# Refining a nanobody against an NTF2 family protein

The target is a nuclear transport factor 2 (NTF2) family protein from a Myxococcales bacterium, and the sequence may cover just one domain. The binding site spans helices, strands and loops, mixing hydrophobic and charged side chains.

Target sequence: MTETTHPAVLASMNSAKFAMAGDKQSWLSLFDDDAFLADPVGPSPFDPSGNGQRGKAAIEGFWDKAIGRSKLTIVASQRIPCANTCAAVLQVTNDLGGGKQTVVDMVGIYEVNDAGKLVSLRVHWSWDQLVAQLKAMGMM

Starting nanobody, numbered sequentially along the chain: DVQLQASGGGSVQAGGSLRLSCVASQNVQLFYFLGWYRQVPGSQRERVALIVFDETYLAGSVEGRFTISRDNAKNSIYLQMNNLKPEDSAVYYCRAYKGGFYWGQGTQVTVSS

This is the structural model for those sequences.
């Protein structure tokens, strides 16, 4: 008997897979047309208002600004399904080349619709954790 | 190998303006970190302005007077320097990071009293 992976768990797994592969079109295909993305949640340099990115055009802009310029390794220590959501505990490494990298702890909350498409992705992580590492490496 | 070509230096009176340009041999959109540094003889290079993941950071001594920007279509970064002071006189260098630090050649800025 073959068990099907929970749809929100699958969305989390595929999000990491396509981000690590640099596969923009497959990553965007995970989202519903009216989906919401906050990464990180709340006001930050990526999103000064803290209102997030709504719709595929805004979500594509986030890819181009952040993910598409990065060389990421994403390791999940837990993926916890509940109803139509998944909470994922992640460690995200960005390889900057030249023996330098950043490592940021994250929690992502993935919500899917009945078709298994993401309607919401909210990622919690510390901008200060990133900045401290960049300063230590002489980049800031 | 990344090559950077800085230009736009010159002599101006105090209160004047200059715009420095730095043209990269690769698409500047691909760099995580871009910036301008300056050096007076006998001193180490000091940070003037950075772009870090599209966010700009300015040294306190130039905040409100200098602006850093990027033009992806022209493969360039710029330093707009307004209200120049004699203490801004230095050789200015652009820097990029892509698997290592790369420096442009210097362009001299001289501000007379």

Each round alters the template, meaning the best nanobody so far, and is compared with it. All structures and binding effects here come from computation, not from measurement.

## Round 1: R95Y

With R95Y in CDR3, the nanobody is far less likely to bind, by the model. Arg95 only grazes the target's Gly138 and Met139, and the tyrosine variant cannot be placed reliably. Such light contact does not explain so large a loss. The template keeps arginine.

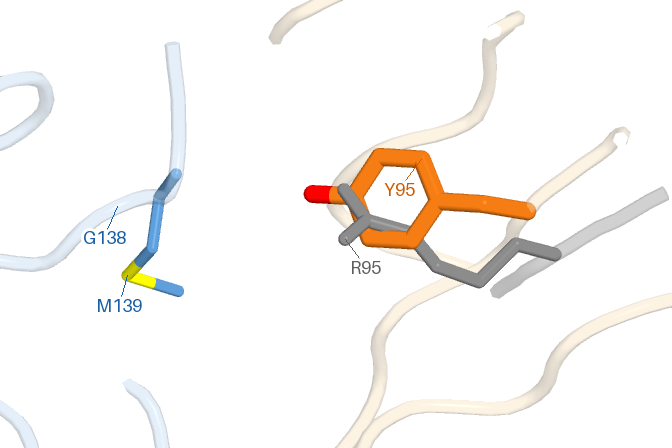
R95Y beside the target's Gly138 and Met139, with the old side chain gray, the new one orange and target residues blue. Only one of the repeated predictions is pictured each time, with dashes for its possible hydrogen bonds; the discussion ignores those that don't recur across predictions.

## Round 2: F53Q and G99L

Combining F53Q in CDR2 with G99L in CDR3 underperforms badly in silico, and both are dropped. Phe53 brushes the target's Phe46, Lys65, Asn94 and Leu134, while Gly99 skims target residues 96 to 98. The variant has no dependable binding geometry. Losing an aromatic ring or crowding a flexible loop could be responsible.

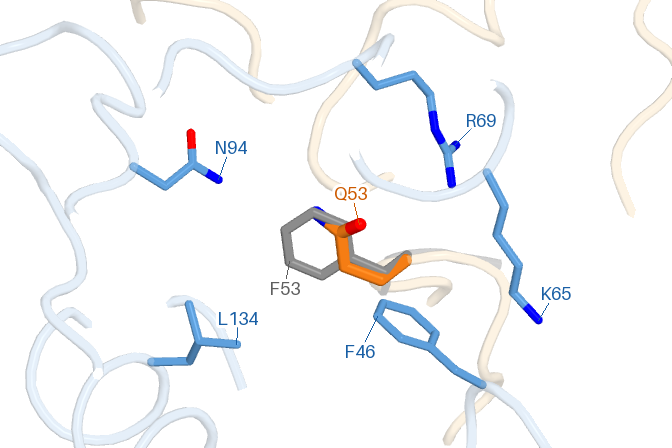
F53Q, laid onto the earlier pose, near the target's Phe46, Lys65 and Asn94.

## Round 3: F33Y

F33Y in CDR1 makes the modelled interaction much weaker. Phe33 rests against the target's Leu96, Leu134 and Met139, whereas the variant finds no convincing fit. The only addition is a hydroxyl, which probably suits this greasy patch poorly. The template stands.

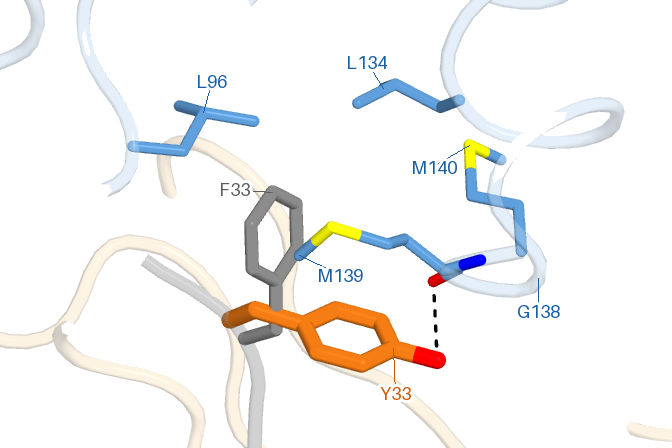
F33Y among the target's Leu96, Leu134 and Met139.

## Round 4: F31Y, F33L and F53E

F31Y and F33L in CDR1, with F53E in CDR2, underperform by a wide margin in silico and are discarded. Phe31 hardly reaches the target's Arg69, Phe33 covers the hydrophobic patch, and Phe53 lies loosely by the target's Phe46. The model cannot position the variant with confidence. A charge at 53 may be costly in nonpolar surroundings, but no change is isolated.

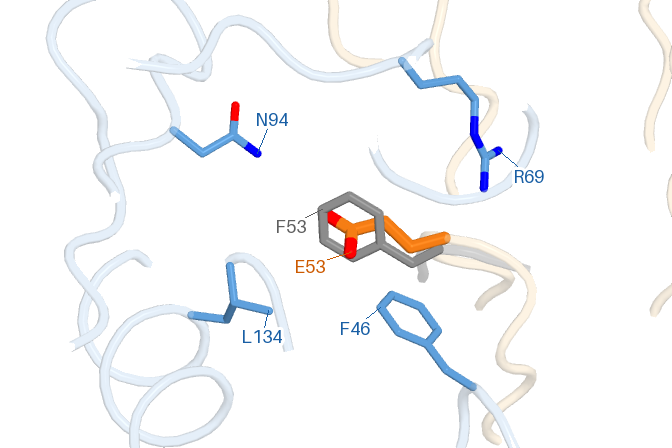
F53E, laid onto the earlier pose, near the target's Phe46, Arg69 and Leu134.

## Round 5: F33I, F53Y and D54E

The modelled interaction gets stronger with F33I in CDR1 and F53Y and D54E in CDR2, and this becomes the template.

Ile33 keeps the target's Leu134 and Met139 but lets go of Leu96. Where Phe53 made glancing contact, Tyr53 nestles against the target's Phe46, Trp127 and Leu130 and hydrogen-bonds to Asn94. The longer Glu54 preserves the salt bridge to the target's Arg69 while reaching Phe46.

Elsewhere, the nanobody's Tyr57 gains a hydrogen bond to the target's Trp127, and its Arg95 gains one to the Met139 backbone, though its Tyr32 stops leaning on Arg69. A snugger fit may explain the gain, which belongs to the changes jointly.

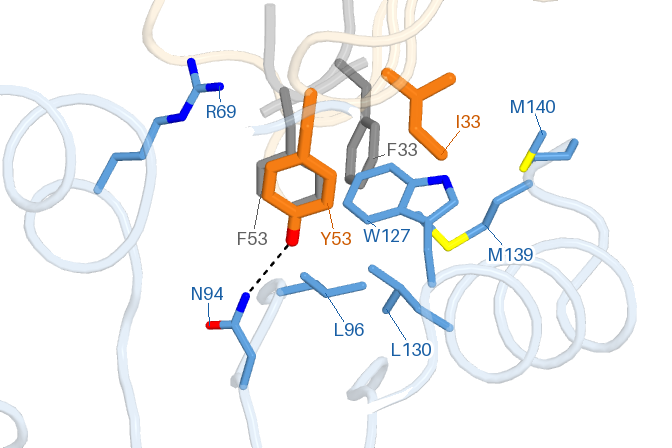
F53Y and F33I with the target's Asn94, Trp127, Leu130 and Met139.

## Round 6: Y32Q, E54L and E55R

Y32Q in CDR1, with E54L and E55R in CDR2, leaves the nanobody less likely to bind, by the model. Gln32 stays against the target's Leu96 but lacks tyrosine's hydrogen bond to the Arg69 backbone. Leu54 touches the target's Phe46 and Lys65 but cannot form the salt bridge, and the nanobody's Ile33 slips off Leu134.

Arg55 adds the target's Trp127 to its Pro45 contact, and the nanobody's Phe31 backbone bonds to Arg69, but these gains apparently do not compensate. Nothing is carried forward.

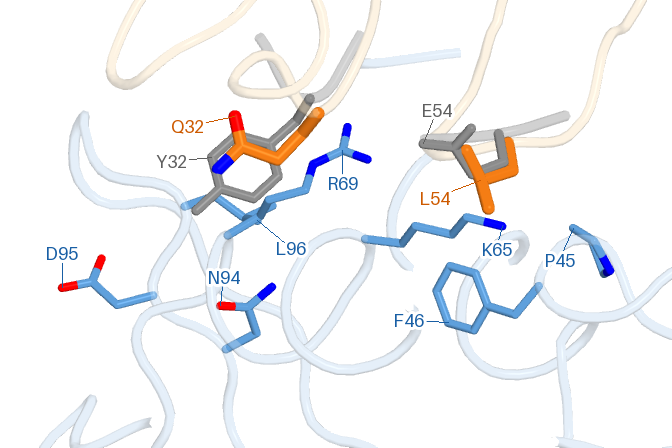
E54L and Y32Q near the target's Phe46, Lys65, Arg69 and Leu96.

## Round 7: L50F, Y57H and G99L

L50F and Y57H in CDR2, joined by G99L in CDR3, sharply weaken the modelled interaction and are set aside. Leu50 and Tyr57 both touch the target's Met140, Tyr57 also bonds to Trp127, and Gly99 skims the stretch around Gly97. No trustworthy complex emerges. G99L has now featured in two heavy losses, though never alone.

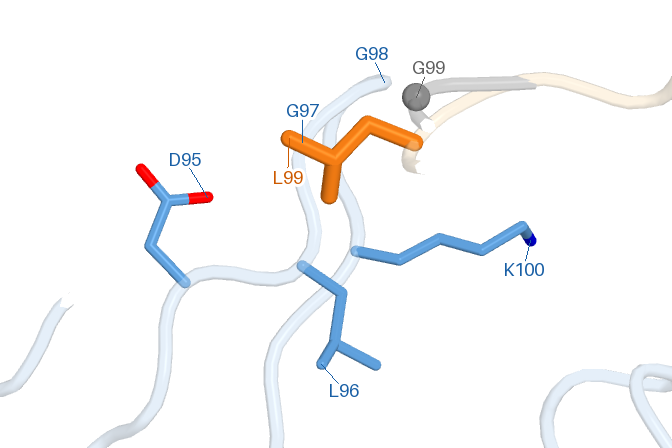
G99L, laid onto the earlier pose, beside the target's Leu96, Gly97 and Gly98.

## Round 8: E55A

E55A in CDR2 outperforms the template in silico and replaces it. Glu55 formed a salt bridge with the target's Lys65 in the starting design, but by now touches only Pro45. Ala55 contacts both Pro45 and the target's Trp127, and the nanobody's Phe31 backbone gains a hydrogen bond to Arg69. A small, neutral side chain plausibly suits these rings better than an unpaired charge.

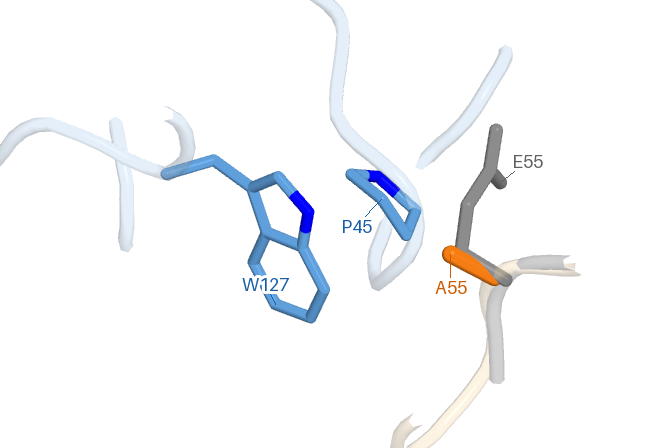
E55A against the target's Pro45 and Trp127.

## Round 9: L30K, T56L and Y97D

By the model, binding is less likely with L30K in CDR1, T56L in CDR2 and Y97D in CDR3. Positions 30 and 56 make no lasting target contact before or after. Tyr97 lies against the target's Leu96, Lys100 and Met139 and bonds to the Gly97 backbone, whereas Asp97 merely brushes Met139. That makes Y97D the main suspect. The nanobody's Tyr53 picks up contact with the target's Arg69, but the template stays.

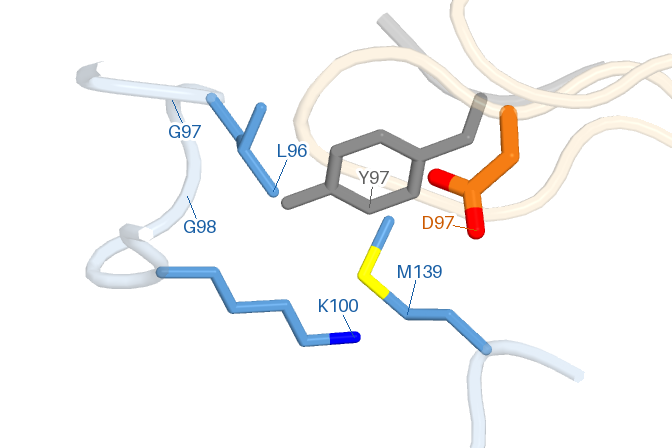
Y97D near the target's Leu96, Gly97, Lys100 and Met139.

## Round 10: Q29L, Y32S and G99P

Q29L and Y32S in CDR1, plus G99P in CDR3, underperform in silico and are not kept. Leu29 retains a backbone bond to the target's Arg69 but loses glutamine's packing there and its bond to the Asp64 backbone. Ser32 gives up the target's Leu96 and the Arg69 backbone bond.

Pro99 touches the target's Gly97 but forfeits glycine's backbone bond to Leu96, possibly because proline has no amide hydrogen. The nanobody's Tyr53 also leaves Leu130. Any of these losses could contribute.

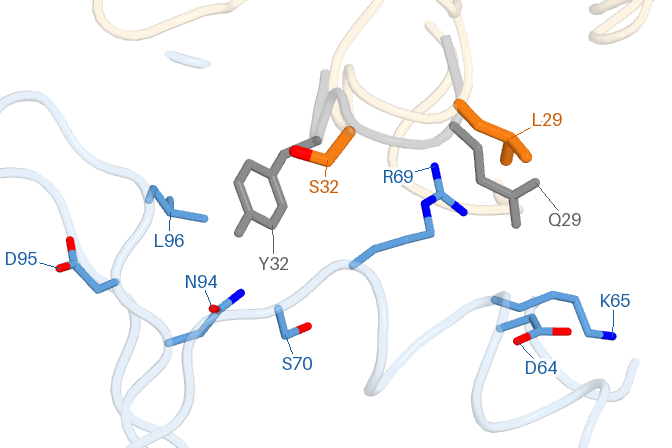
Y32S and Q29L near the target's Asp64, Arg69 and Leu96.

## Round 11: L30K and Y53F

With L30K in CDR1 and Y53F in CDR2, the modelled interaction is about as strong as before. Neither residue at 30 holds the target steadily. Phe53 keeps the target's Phe46 but loses Trp127, Leu130 and the Asn94 hydrogen bond, at no evident cost. The template is retained.

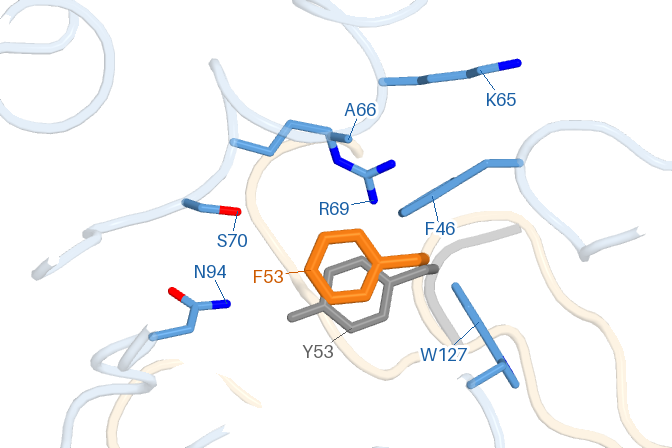
Y53F among the target's Phe46, Asn94 and Trp127.

## Round 12: Y53F

Y53F alone performs on a par with the template in silico, so tyrosine stays. Again, only the contact with the target's Phe46 survives. The ring therefore seems to matter more than the hydroxyl, and L30K appears neutral in the previous round.

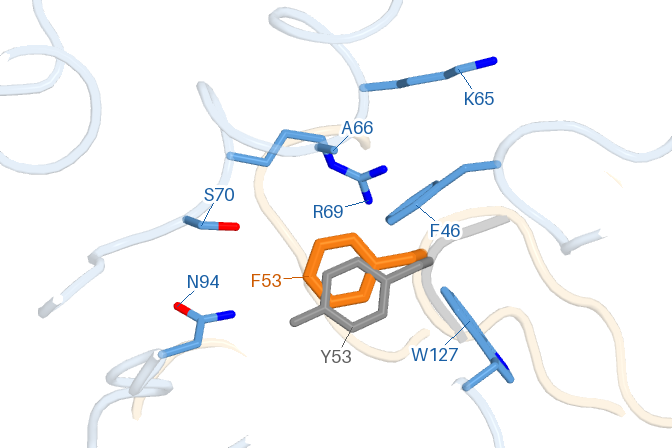
Y53F as a single change near the target's Phe46, Asn94 and Trp127.

## Round 13: Y97D

On its own, Y97D weakens the modelled interaction and is rejected. The short, charged aspartate again abandons the target's Leu96, Lys100 and Gly97, and scarcely reaches Met139. The nanobody's Gln29, Phe31 and Tyr32 also lose hydrogen bonds with the target's Arg69, suggesting that Tyr97 steadies the interface beyond its own loop.

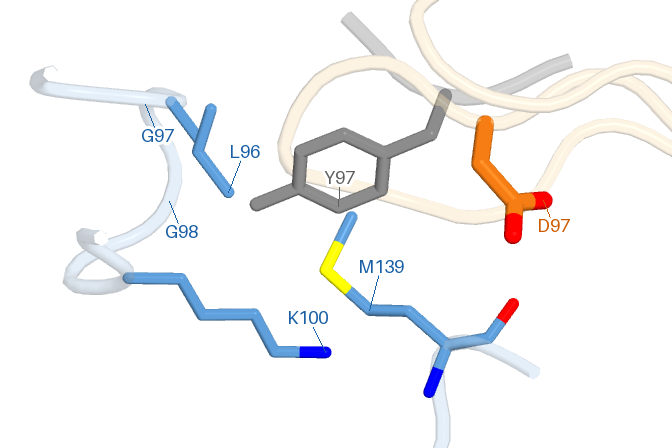
Y97D as a single change beside the target's Leu96, Lys100 and Met139.

## Round 14: Y53F and Y97D

Pairing Y53F with Y97D underperforms in silico, and the template holds. Phe53 contacts the target's Phe46, Arg69 and Trp127, without Leu130 or Asn94. Asp97 sheds the same contacts as before, and the nanobody's Phe31 and Tyr32 lose their bonds with Arg69. The two preceding rounds point to Y97D as the cause.

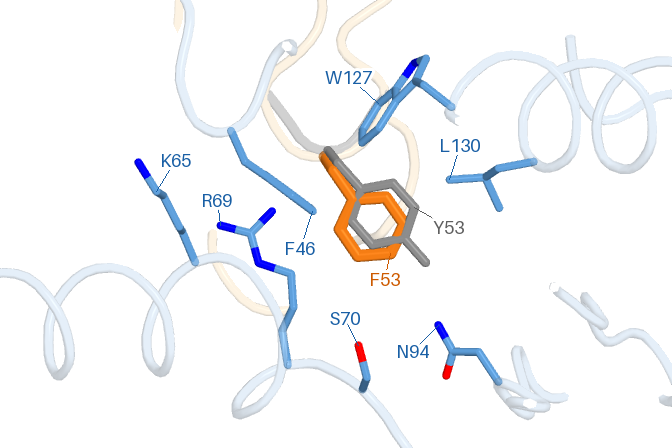
Y53F near the target's Phe46, Arg69 and Trp127.

## Round 15: I33L, Y53K and E54W

I33L in CDR1, with Y53K and E54W in CDR2, is much less likely to bind, by the model, and goes no further. The variant's placement is uncertain. The changes reshape the side chain against the target's Leu134 and Met139, put a charge by its Phe46 and Trp127, and remove the acid paired with its Arg69. Their separate costs are unknown.

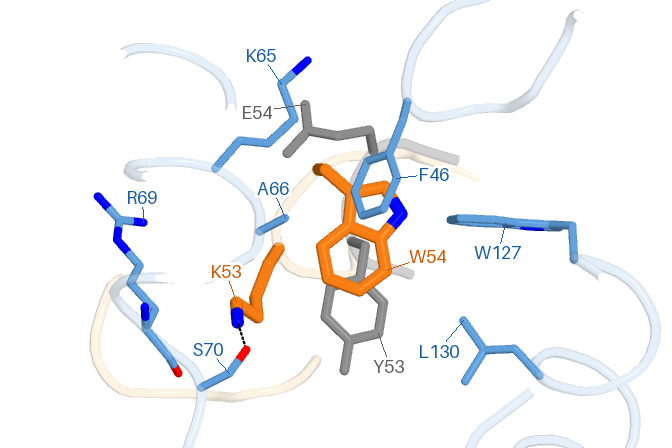
Y53K and E54W near the target's Phe46, Lys65, Arg69 and Trp127.

## Round 16: Q29S and L30K

Q29S and L30K in CDR1 leave the modelled interaction essentially unchanged, and neither is adopted. Ser29 keeps the backbone bond to the target's Arg69 but loses the packing there and the Asp64 bond. Lys30 finds no stable partner, and the nanobody's Phe31 loses its Arg69 bond. These lost contacts appear dispensable.

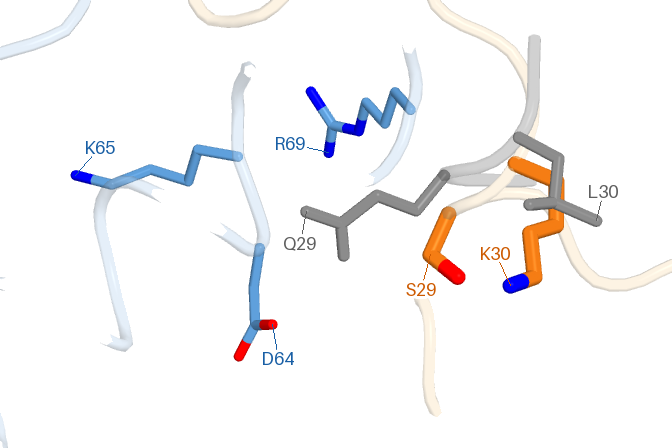
Q29S and L30K near the target's Asp64, Lys65 and Arg69.

## Round 17: L30K and Y32I

Together, L30K and Y32I in CDR1 outperform the template in silico, and both are kept. Ile32 trades tyrosine's Leu96 contact and Arg69 backbone bond for packing against the target's Arg69. Lys30, unlike leucine, bonds to the target's Gly68 backbone. The nanobody's Tyr53 gains the target's Ala66, while its Phe31 loses the Arg69 bond.

L30K showed no benefit earlier, so Y32I may reposition the loop and let lysine engage, but Y32I is never tested alone.

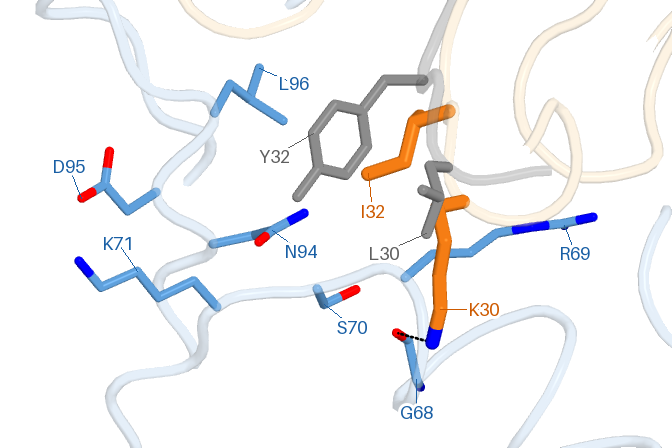
Y32I and L30K near the target's Gly68, Arg69 and Leu96.

## What this target wants

The best design overall comes from round 17 and carries L30K, Y32I, F33I, F53Y, D54E and E55A. It far outperforms the start in silico, with a confidently predicted interface.

Final nanobody: DVQLQASGGGSVQAGGSLRLSCVASQNVQKFIILGWYRQVPGSQRERVALIVYEATYLAGSVEGRFTISRDNAKNSIYLQMNNLKPEDSAVYYCRAYKGGFYWGQGTQVTVSS

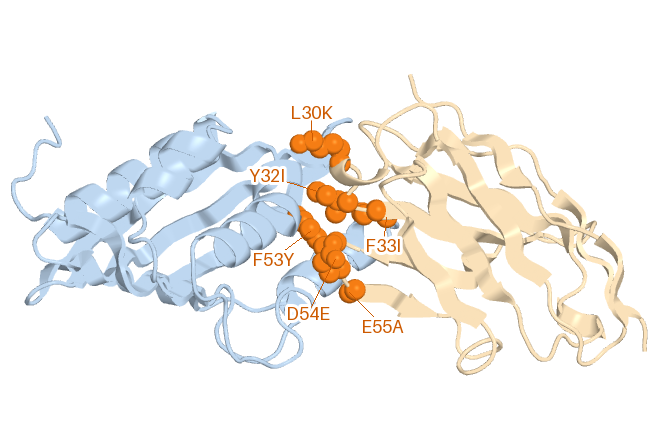
The final complex, with the target pale blue, the nanobody pale orange and side chains that differ from the start as orange spheres.

In CDR2, the predictions favor an aromatic ring at 53 against the target's Phe46, an acid at 54 paired with Arg69, and a small neutral residue at 55 beside Pro45 and Trp127. The nanobody's Leu50, Val52 and Tyr57 cover the target's Met140.

In CDR1, they favor isoleucine at 33 against the target's Leu134 and Met139, and Lys30 with Ile32 by its Gly68 and Arg69, although these gains all come in combinations. In CDR3, they favor keeping Arg95 and the broad ring of Tyr97 by the target's Met139, and probably Gly99 for close backbone contact with Leu96.

The clearest changes to avoid, each predicted to be harmful alone, are R95Y, F33Y and Y97D. Nonaromatic polar residues at 53, loss of the acid at 54, and larger residues at 99 are also suspect, though tested only alongside other changes.